# Designing a minibinder for ribosomal protein uL10

The target was large ribosomal subunit protein uL10 from Alphaproteobacteria.

Target sequence: MDRAEKKEMVETLNDIFTTSGSVVVARYKGLTVAQMTELRRRMGGAGAQFKVIKNRLAKIALANTADGAGADLFLEPTGIAFAKDPVTAAKVAADFAKTTDKFVIVGGLLGKQALDADSVKALAAIPSMEELRSKLLSVFLAPGTNLVRQLNAPAQNLVGVLAAYKEKQEKQEAA

Starting binder sequence: GERERLRRRFRRVKGRIERIIERRERRERGPSERSRILRVIVILLEIQFEDTEEPELALLYMEELLEAIS

Here is the predicted structure of the unmutated complex.
């Protein structure tokens, strides 16, 4: 790879690191061609991509960001899985890692923060941003739930007031 | 301005949530699946705060999270 090609690759990696919702860093040594093809197929089908990268170029691209966080994730021959959605790449990568011990999640980037492998697996367990909000914060904005009533909130706090308001709006949307 | 005031409040709520998570992790002798999910949720909400036209909504979700785990 000549100097111009290295510069273009660094710019490409910088774009990936700044525009992706998340980036998963994984080792792939020992994957067969068939397994790599399947990995790329699963990524593509979900709207993600998997790219084999040169660690030096990835570290250069990360140094161009404000934090440079995650540079030490790139110590071995690695690849990156990435997507605009913050959960998709982690979900596909975690599922693929269950099928072979030759694909090992090392960690990742979520926004500007570096994650360890267990945190990437936690990210993969989140079904969607909408479902997350519904399960943890649904009291305020998710129509159609009586969760506040079940949580026993004759609430004199803001949470209880907003939950009662949301429940009332749900009943009025029957059109 | 207004955005900077919202950001200061967001950081304050984030700090309180992180301290609660840290105390739970000490009590449970280390990170758990639940504590890791909470930390990831905080990061996702921070991204939403910075990248959306509705930073007040992300702050509201952070405040709800704090209330739910307090």
């Amino acid at each position: 790879m000549d100097r111009a090609e290295k510069k273009e690759m660094v710019e490409t990696l910088n774009d990936i690191f700044t525009t992706s919702g998340s980036v998963v860093v994984a080792r792939y040594k020992g994957l067969t061609v068939a397994q790599m093809t399947e990995l790329r197929r699963r990524m593509g089908g979900a709207g993600a991509q998997f790219k084999v990268i040169k660690n030096r170029l990835a570290k250069i691209a990360l140094a161009n960001t404000a934090d440079g966080a995650g540079a030490d994730l790139f110590l071995e021959p690695t690849g990156i899985a990435f997507a605009k959605d913050p959960v998709t790449a982690a979900k596909v990568a975690a599922d693929f890692a269950k099928t072979t011990d030759k694909f090992v999640i090392v960690g990742g980037l979520l926004g500007k923060q570096a994650l360890d492998a267990d945190s990437v697996k936690a990210l993969a367990a989140i079904p969607s941003m909408e479902e997350l909000r519904s399960k943890l914060l649904s009291v305020f904005l998710a129509p159609g739930t009586n969760l506040v009533r079940q949580l026993n909130a004759p609430a004199q706090n803001l949470v209880g007031v907003l939950a009662a308001y949301k429940e009332k709006q749900e009943k009025q949307e029957a059109a | 301005g207004e955005r900077e005031r919202l950001r200061r409040r967001f950081r304050r709520v984030k700090g309180r949530i992180e301290r609660i998570i840290e105390r739970r992790e000490r009590r449970e002798r280390g990170p758990s699946e639940r504590s890791r999910i909470l930390r990831v949720i905080v990061i996702l909400l921070e991204i939403q705060f910075e990248d959306t036209e509705e930073p007040e909504l992300a702050l509201l979700y952070m405040e709800e999270l704090l209330e739910a785990i307090s």

All structures and binding outcomes described here are computational predictions, not measurements.

## Helix 2 near the target's Asp118 and Leu123

The first design changed arginine 36 to glutamate. Arg36, on the binder's second helix, formed salt bridges with the target's Asp116 and Asp118. The substitution seemed to diminish predicted affinity, and the binder could not be placed reliably. A negative charge facing two aspartates probably turned attraction into repulsion.

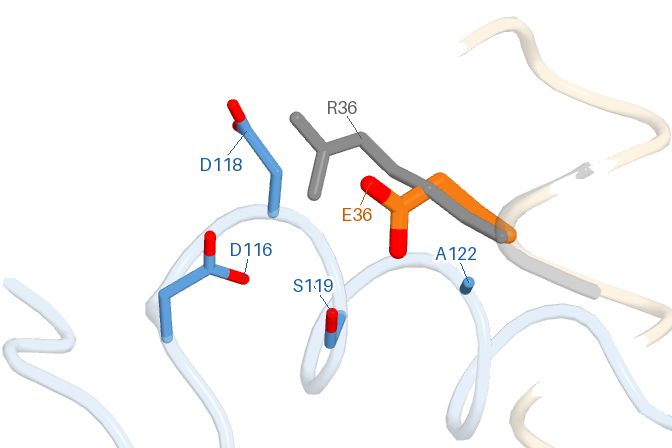
Arginine 36 to glutamate, overlaid on the parent pose near target Asp116 and Asp118, with the old side chain gray, the new one orange and target residues blue. In every panel, a dashed line is a polar contact in that particular model; only those that persist from model to model count as bonds in the text.

Next, valine 40 went to serine. One turn further along the helix, Val40 rested against the target's Leu123 and Ile126. Our model suggested that this hindered recognition of the target. No dependable binding mode emerged, perhaps because a small hydroxyl group is a poor partner for two hydrocarbon side chains.

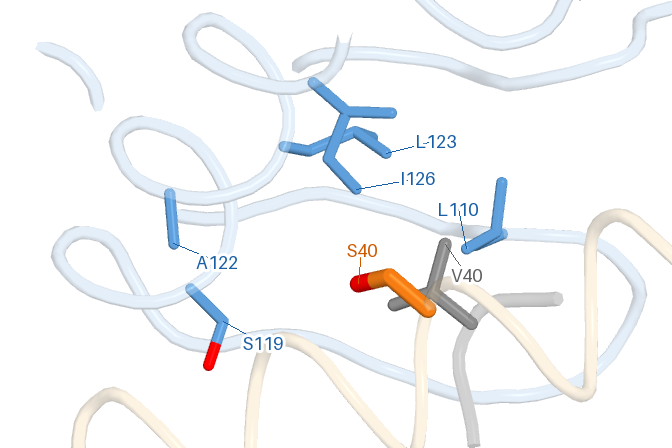
Valine 40 to serine, with target Ser119, Leu123 and Ile126.

Arginine 36 to glutamine was then combined with isoleucine 43 to tyrosine. Arg36 paired with the two aspartates, while Ile43 lay against Leu110 and Gln113 in the target's strands. Introducing both was predicted to lower binding, and the pose became uncertain. Either the lost charge or the bulky ring could have been responsible.

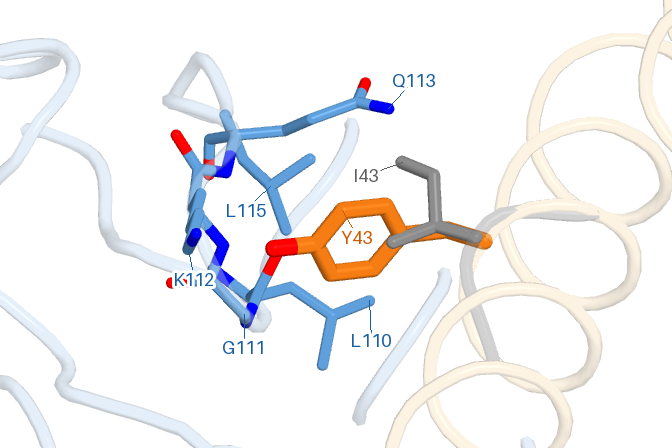
Isoleucine 43 to tyrosine, overlaid on the parent pose near target Leu110 and Gln113.

Arginine 36 to lysine kept a positive charge opposite the target's Asp116 and Asp118. It seemed to diminish modelled affinity, again without a trustworthy pose. Charge alone was apparently insufficient: arginine's broad guanidinium group may span two carboxylates in a way that lysine's single amine cannot.

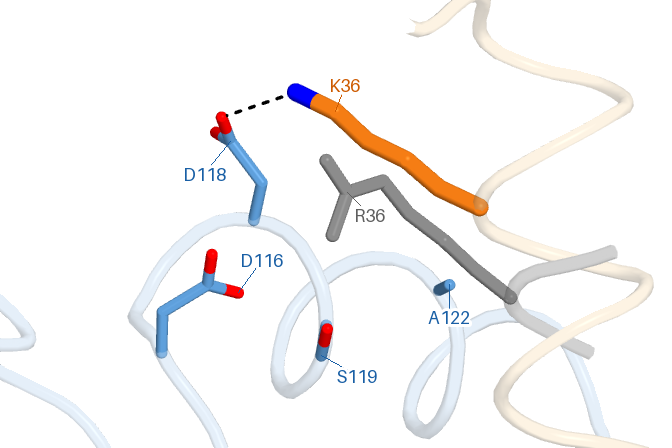
Arginine 36 to lysine, with target Asp116 and Asp118.

## Helices 1 and 3, and the target's Leu110 strand

The next design paired isoleucine 17 to alanine, in helix 1, with leucine 65 to phenylalanine, in helix 3. Neither original residue touched the target consistently. Our model suggested that the pair greatly enhanced recognition, and this became the parent sequence.

Ala17 made no lasting contact, but Phe65 reached the target's Leu136. The binder also shifted, bringing its Leu44 against target Ile126 and its Leu45 against Leu136, while its Ile47 left Gly111. The gain may have come from this broader reseating, and neither substitution could be credited alone.

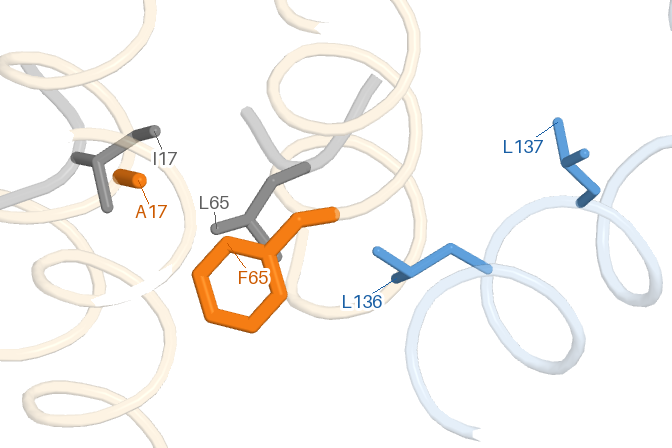
Leucine 65 to phenylalanine and isoleucine 17 to alanine, with target Leu136 and Leu137.

Isoleucine 47 to asparagine altered a helix 2 residue that leaned on the target's Leu110. Introducing it was predicted to raise binding, and it was carried forward. Asn47 formed a hydrogen bond to the backbone of Leu110. An amide can satisfy exposed backbone groups on a strand, which likely suited this spot better than a purely nonpolar contact.

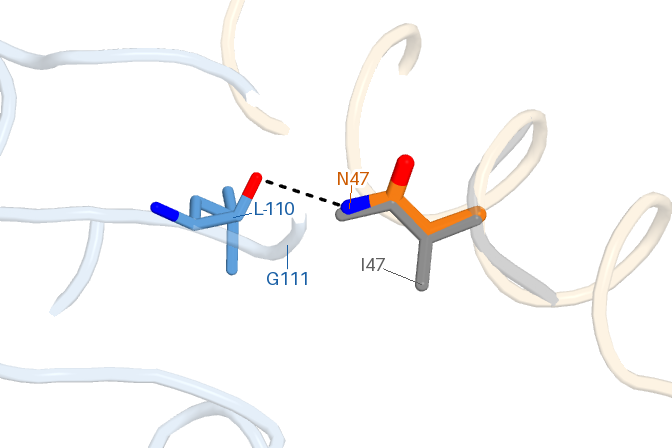
Isoleucine 47 to asparagine, with the parent laid onto the new pose near target Leu110 and Gly111.

## The middle of helix 2

Isoleucine 37 to alanine came together with isoleucine 41 to lysine. Ile37 touched the target's Ala122, and Ile41 nestled against its Ile126 and Leu132. The pair seemed to diminish predicted affinity sharply, leaving no reliable pose. Shrinking one side chain and charging the other probably disrupted a hydrophobic patch, though their separate effects were unknown.

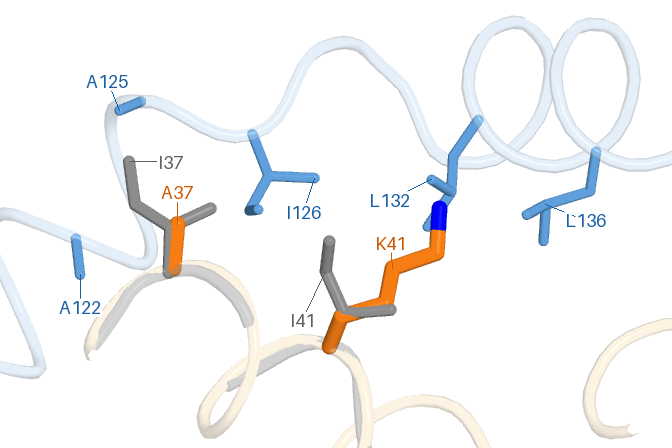
Isoleucine 41 to lysine and isoleucine 37 to alanine, overlaid on the parent pose near target Ala122, Ile126 and Leu132.

Another design combined isoleucine 37 to asparagine with glutamine 48 to leucine. Ile37 sat against target Ala122, and Gln48 hydrogen-bonded to target Arg133. Our model suggested that these substitutions severely hindered recognition, and it could not settle on a placement. Each plausibly mismatched its surroundings, with an amide facing a nonpolar surface and a hydrocarbon facing a charge.

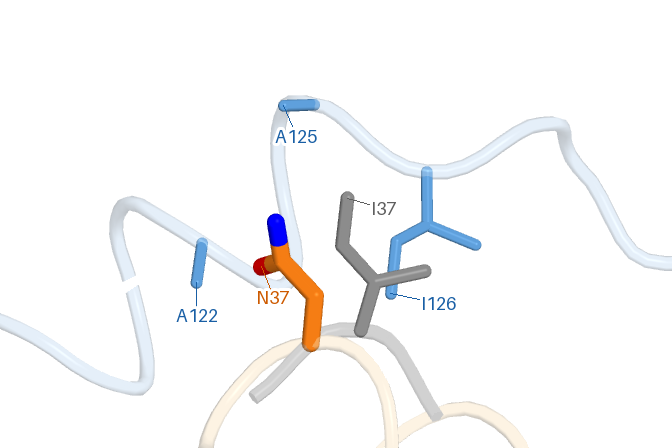
Isoleucine 37 to asparagine, with target Ala122, Ala125 and Ile126.

Valine 40 to serine returned in the updated parent sequence, where Val40 contacted the target's Ser119 and Leu123. Introducing it was predicted to lower binding substantially. Ser40 only grazed target Leu110, Ser119, Leu123 and Ile126. The binder shifted, its Arg36 gaining a hydrogen bond to Ser119 and its Ile37 reaching Ile126, but these evidently did not compensate. Losses in both backgrounds pointed to a need for nonpolar bulk here.

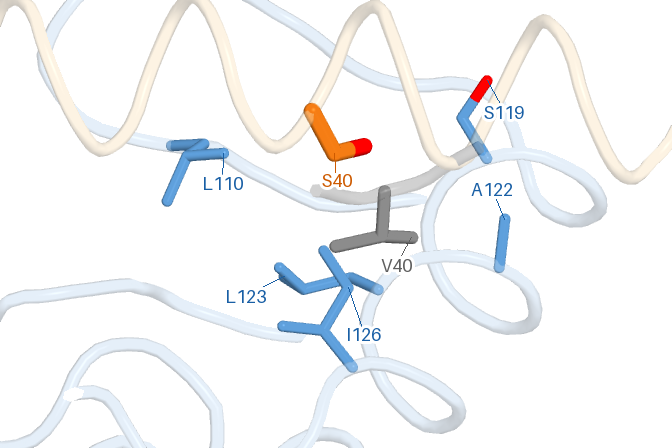
Valine 40 to serine, with target Leu110, Ser119, Leu123 and Ile126.

Glutamine 48 to aspartate placed an acid where the binder had hydrogen-bonded to the target's Arg133. It seemed to enhance computed affinity, and it joined the parent sequence. In a shifted pose, Asp48 formed a salt bridge with Arg133 and also touched target Met129. Adding charge complementarity to an existing polar contact was the likely benefit.

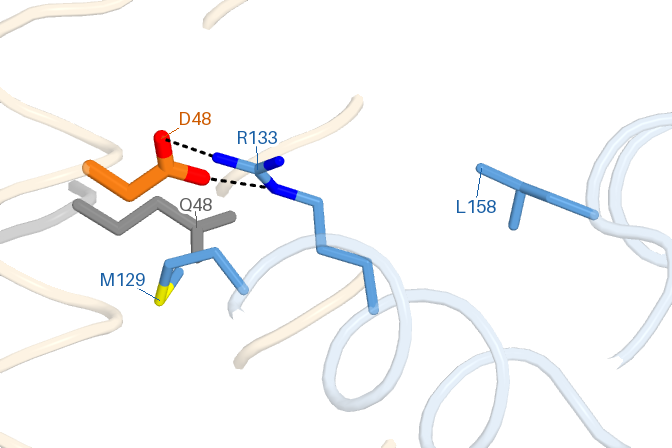
Glutamine 48 to aspartate, with target Met129 and Arg133.

## Across helices 2 and 3

Isoleucine 43 to tryptophan was tested with leucine 60 to phenylalanine. Ile43 contacted the target's Leu110 and Gln113, while Leu60, on helix 3, met its Leu137 and Tyr165. Our model suggested that the pair strongly hindered recognition, and no convincing pose remained. Crowding was a plausible cause. Both designs with an aromatic residue at 43 fared poorly, although each carried a second substitution.

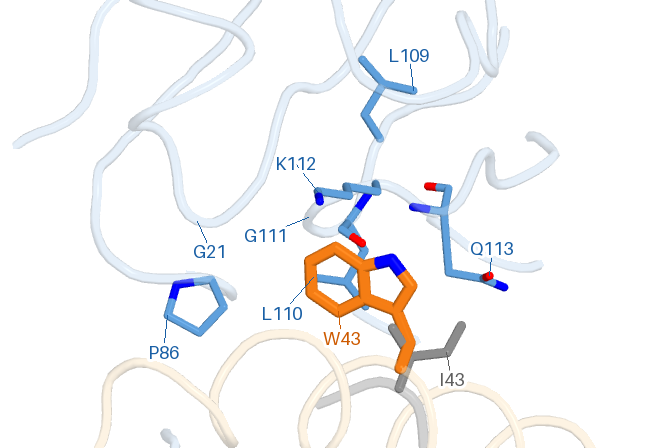
Isoleucine 43 to tryptophan, overlaid on the parent pose near target Pro86, Leu110 and Gln113.

The following design changed arginine 34 to glutamate and glutamate 64 to valine. Arg34 had no regular partner on the target, and Glu64 lay against target Leu136. Introducing these was predicted to leave binding essentially intact, so the parent sequence stayed. Glu34 touched the target's Val148, and Val64 met its Leu136, Leu137 and Phe140. The extra contacts brought no clear benefit, for reasons the structure did not reveal.

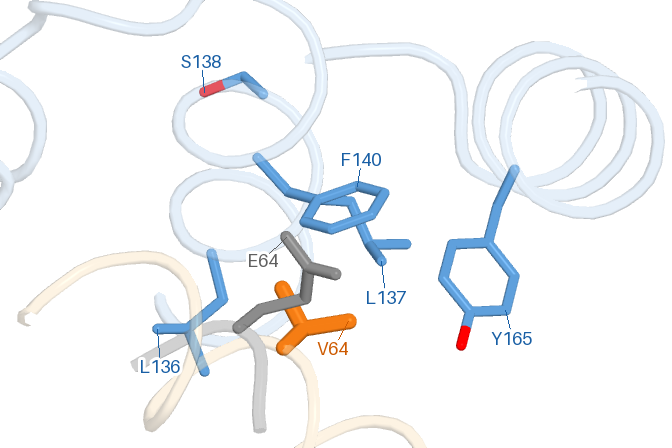
Glutamate 64 to valine, with target Leu136, Leu137 and Phe140.

Arginine 36 to tyrosine was paired with isoleucine 41 to serine. The original residues engaged the target's two aspartates and its Ile126 and Leu132, respectively. The combination seemed to diminish predicted affinity greatly, and the binder's position was unresolved. Losing the salt bridges, the hydrophobic contact or both could account for this.

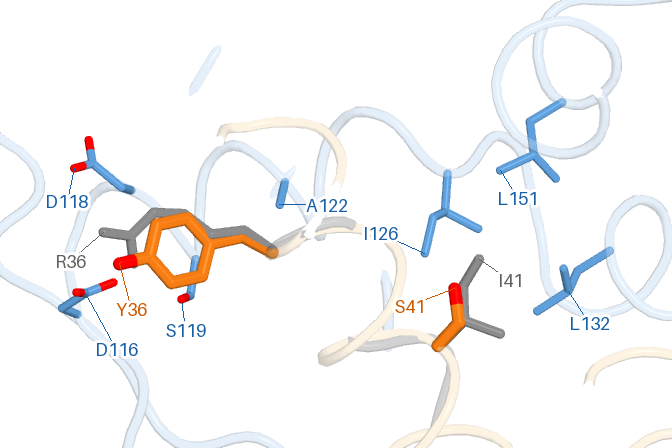
Arginine 36 to tyrosine and isoleucine 41 to serine, overlaid on the parent pose near target Asp116, Asp118, Ile126 and Leu132.

Arginine 36 to lysine then reappeared alongside leucine 38 to methionine. Arg36 still bridged target Asp116 and Asp118, whereas Leu38 made no persistent contact. Our model suggested that this design severely hindered recognition. The pose moved, Lys36 kept a salt bridge only to Asp118, and Met38 found no steady partner. This fitted the idea that arginine served both aspartates better, though a contribution from Met38 could not be excluded.

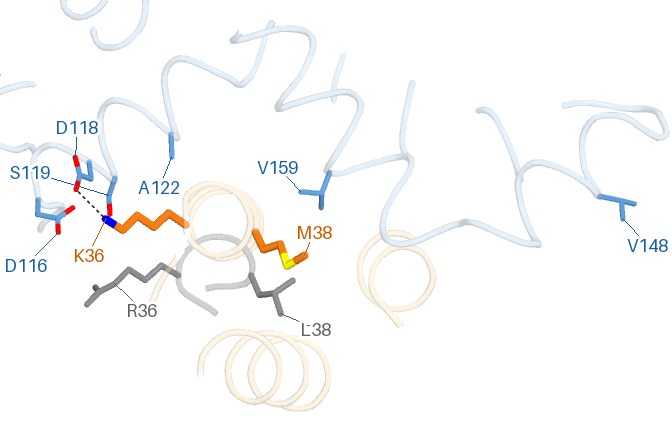
Arginine 36 to lysine and leucine 38 to methionine, with target Asp116, Asp118 and Val148.

Phenylalanine 65 to alanine removed the ring that rested on the target's Leu136. Introducing it was predicted to leave binding about the same, and the parent sequence kept Phe65. The binder shifted, with Ala65 just brushing Leu136. The ring therefore looked dispensable here, suggesting that the earlier large gain owed more to Ala17, the removal of Leu65 or the reseating than to aromatic contact.

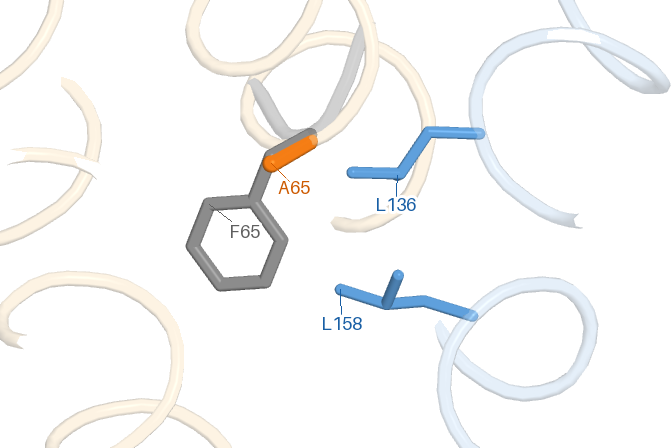
Phenylalanine 65 to alanine, with the parent laid onto the new pose near target Leu136 and Leu158.

## Around the target's Ala122, Pro86 and Leu137

Glutamate 33 to methionine was combined with glutamate 64 to arginine. Glu33, on helix 2, had no stable target contact, while Glu64 touched target Leu136. Together they seemed to enhance modelled affinity, and both entered the parent sequence.

Met33 settled against the target's Ala122. Arg64 lay along target Leu136 and Leu137 and hydrogen-bonded to the backbones of Leu136 and Ser138, while the binder's Ala68 gained contact with Leu141. Arginine can lay its long chain on nonpolar residues while donating hydrogen bonds to carbonyls. That may have helped, but so may the methionine.

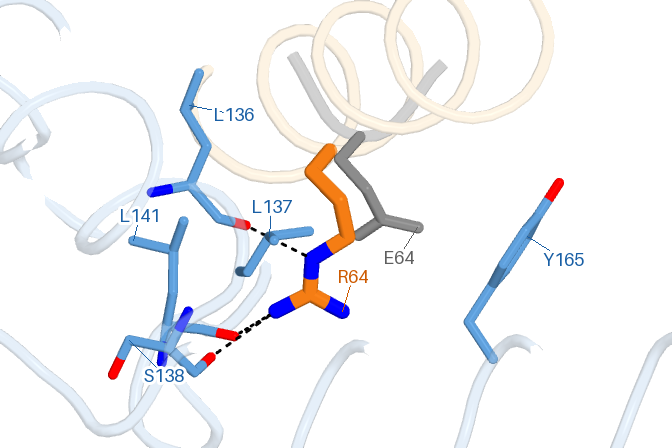
Glutamate 64 to arginine, with target Leu136, Leu137, Ser138 and Leu141.

Leucine 44 to tyrosine came with glutamate 56 to aspartate. Leu44 sat among the target's Pro86, Leu110, Leu123, Ile126 and Met129, while Glu56 only skimmed its Tyr165 and Gln169. Our model suggested that the pair greatly hindered recognition.

The binder adopted a different pose, in which Asp56 had no consistent contact. Tyr44 touched target Pro86, Met129 and Leu132 and hydrogen-bonded to the backbones of Pro127 and Met129, but lost Leu110, Leu123 and Ile126. The ring may have been too large for leucine's pocket, although it was not tested alone.

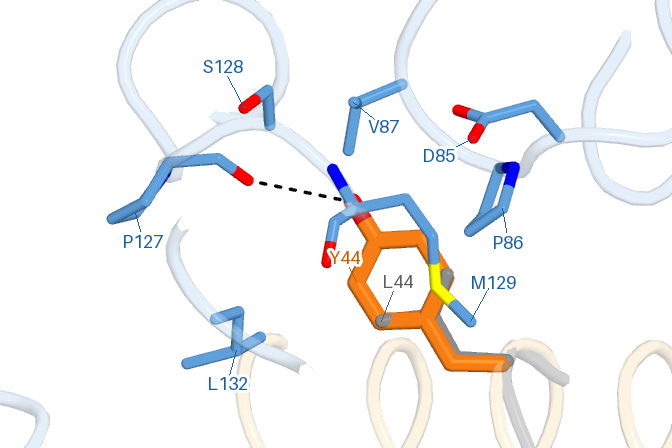
Leucine 44 to tyrosine, with the parent laid onto the new pose near target Pro86, Pro127, Met129 and Leu132.

Leucine 60 to valine shortened a side chain that contacted the target's Leu137 and Tyr165. Introducing it was predicted to leave binding largely intact, and the parent sequence was retained. Val60 made only a faint contact with Leu137, which implied that leucine's full reach contributed little here.

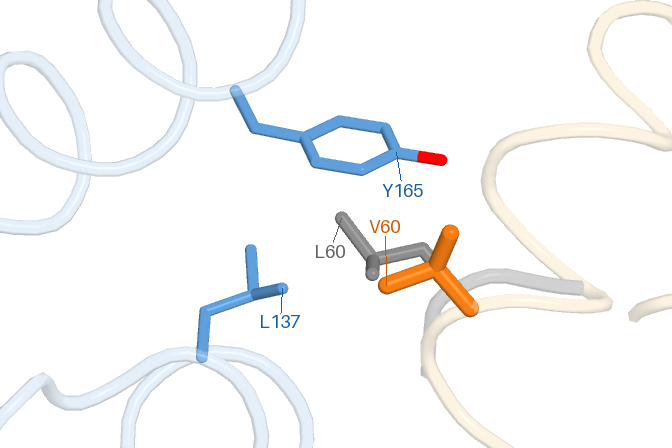
Leucine 60 to valine, with target Leu137 and Tyr165.

## The whole interface

The best design carried Ala17, Met33, Asn47, Asp48, Arg64 and Phe65. It was predicted to bind far better than the starting binder, with a confidently modelled interface.

Final binder sequence: GERERLRRRFRRVKGRAERIIERRERRERGPSMRSRILRVIVILLENDFEDTEEPELALLYMERFLEAIS

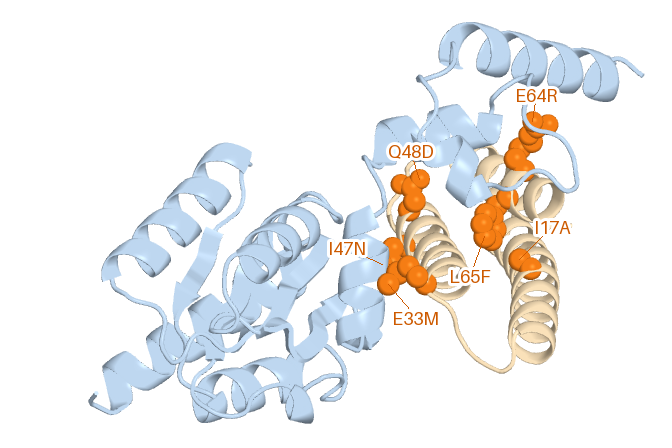
The final complex, with the target pale blue, the binder pale orange and side chains that differ from the start shown as orange spheres.

The predictions favored a hydrophobic face on binder helix 2, with Ile37, Val40, Ile41, Ile43 and Leu44 covering the target surface around Leu110, Ala122, Leu123, Ile126 and Leu132. Medium-sized aliphatic side chains suited this face. Serine at 40 was disfavored on its own. The evidence against small or polar residues at 37 and 41, and aromatic rings at 43 and 44, came only from paired substitutions.

Around that face, the predictions favored precise polar partners: arginine at 36 for the target's Asp116 and Asp118, asparagine at 47 for its Leu110 backbone, and aspartate at 48 for its Arg133. Replacing Arg36, even with lysine, was consistently disfavored.

Helix 3 appeared more forgiving, tolerating smaller side chains at 60 and 65. Arg64, along the target's Leu136 to Ser138, was favored together with Met33 on helix 2, and Ala17 arrived with Phe65 in the largest predicted gain. Overall, the predictions favored preserving the snug fit of helix 2 and matching the charges and backbone groups at its edges, while avoiding extra bulk in its center.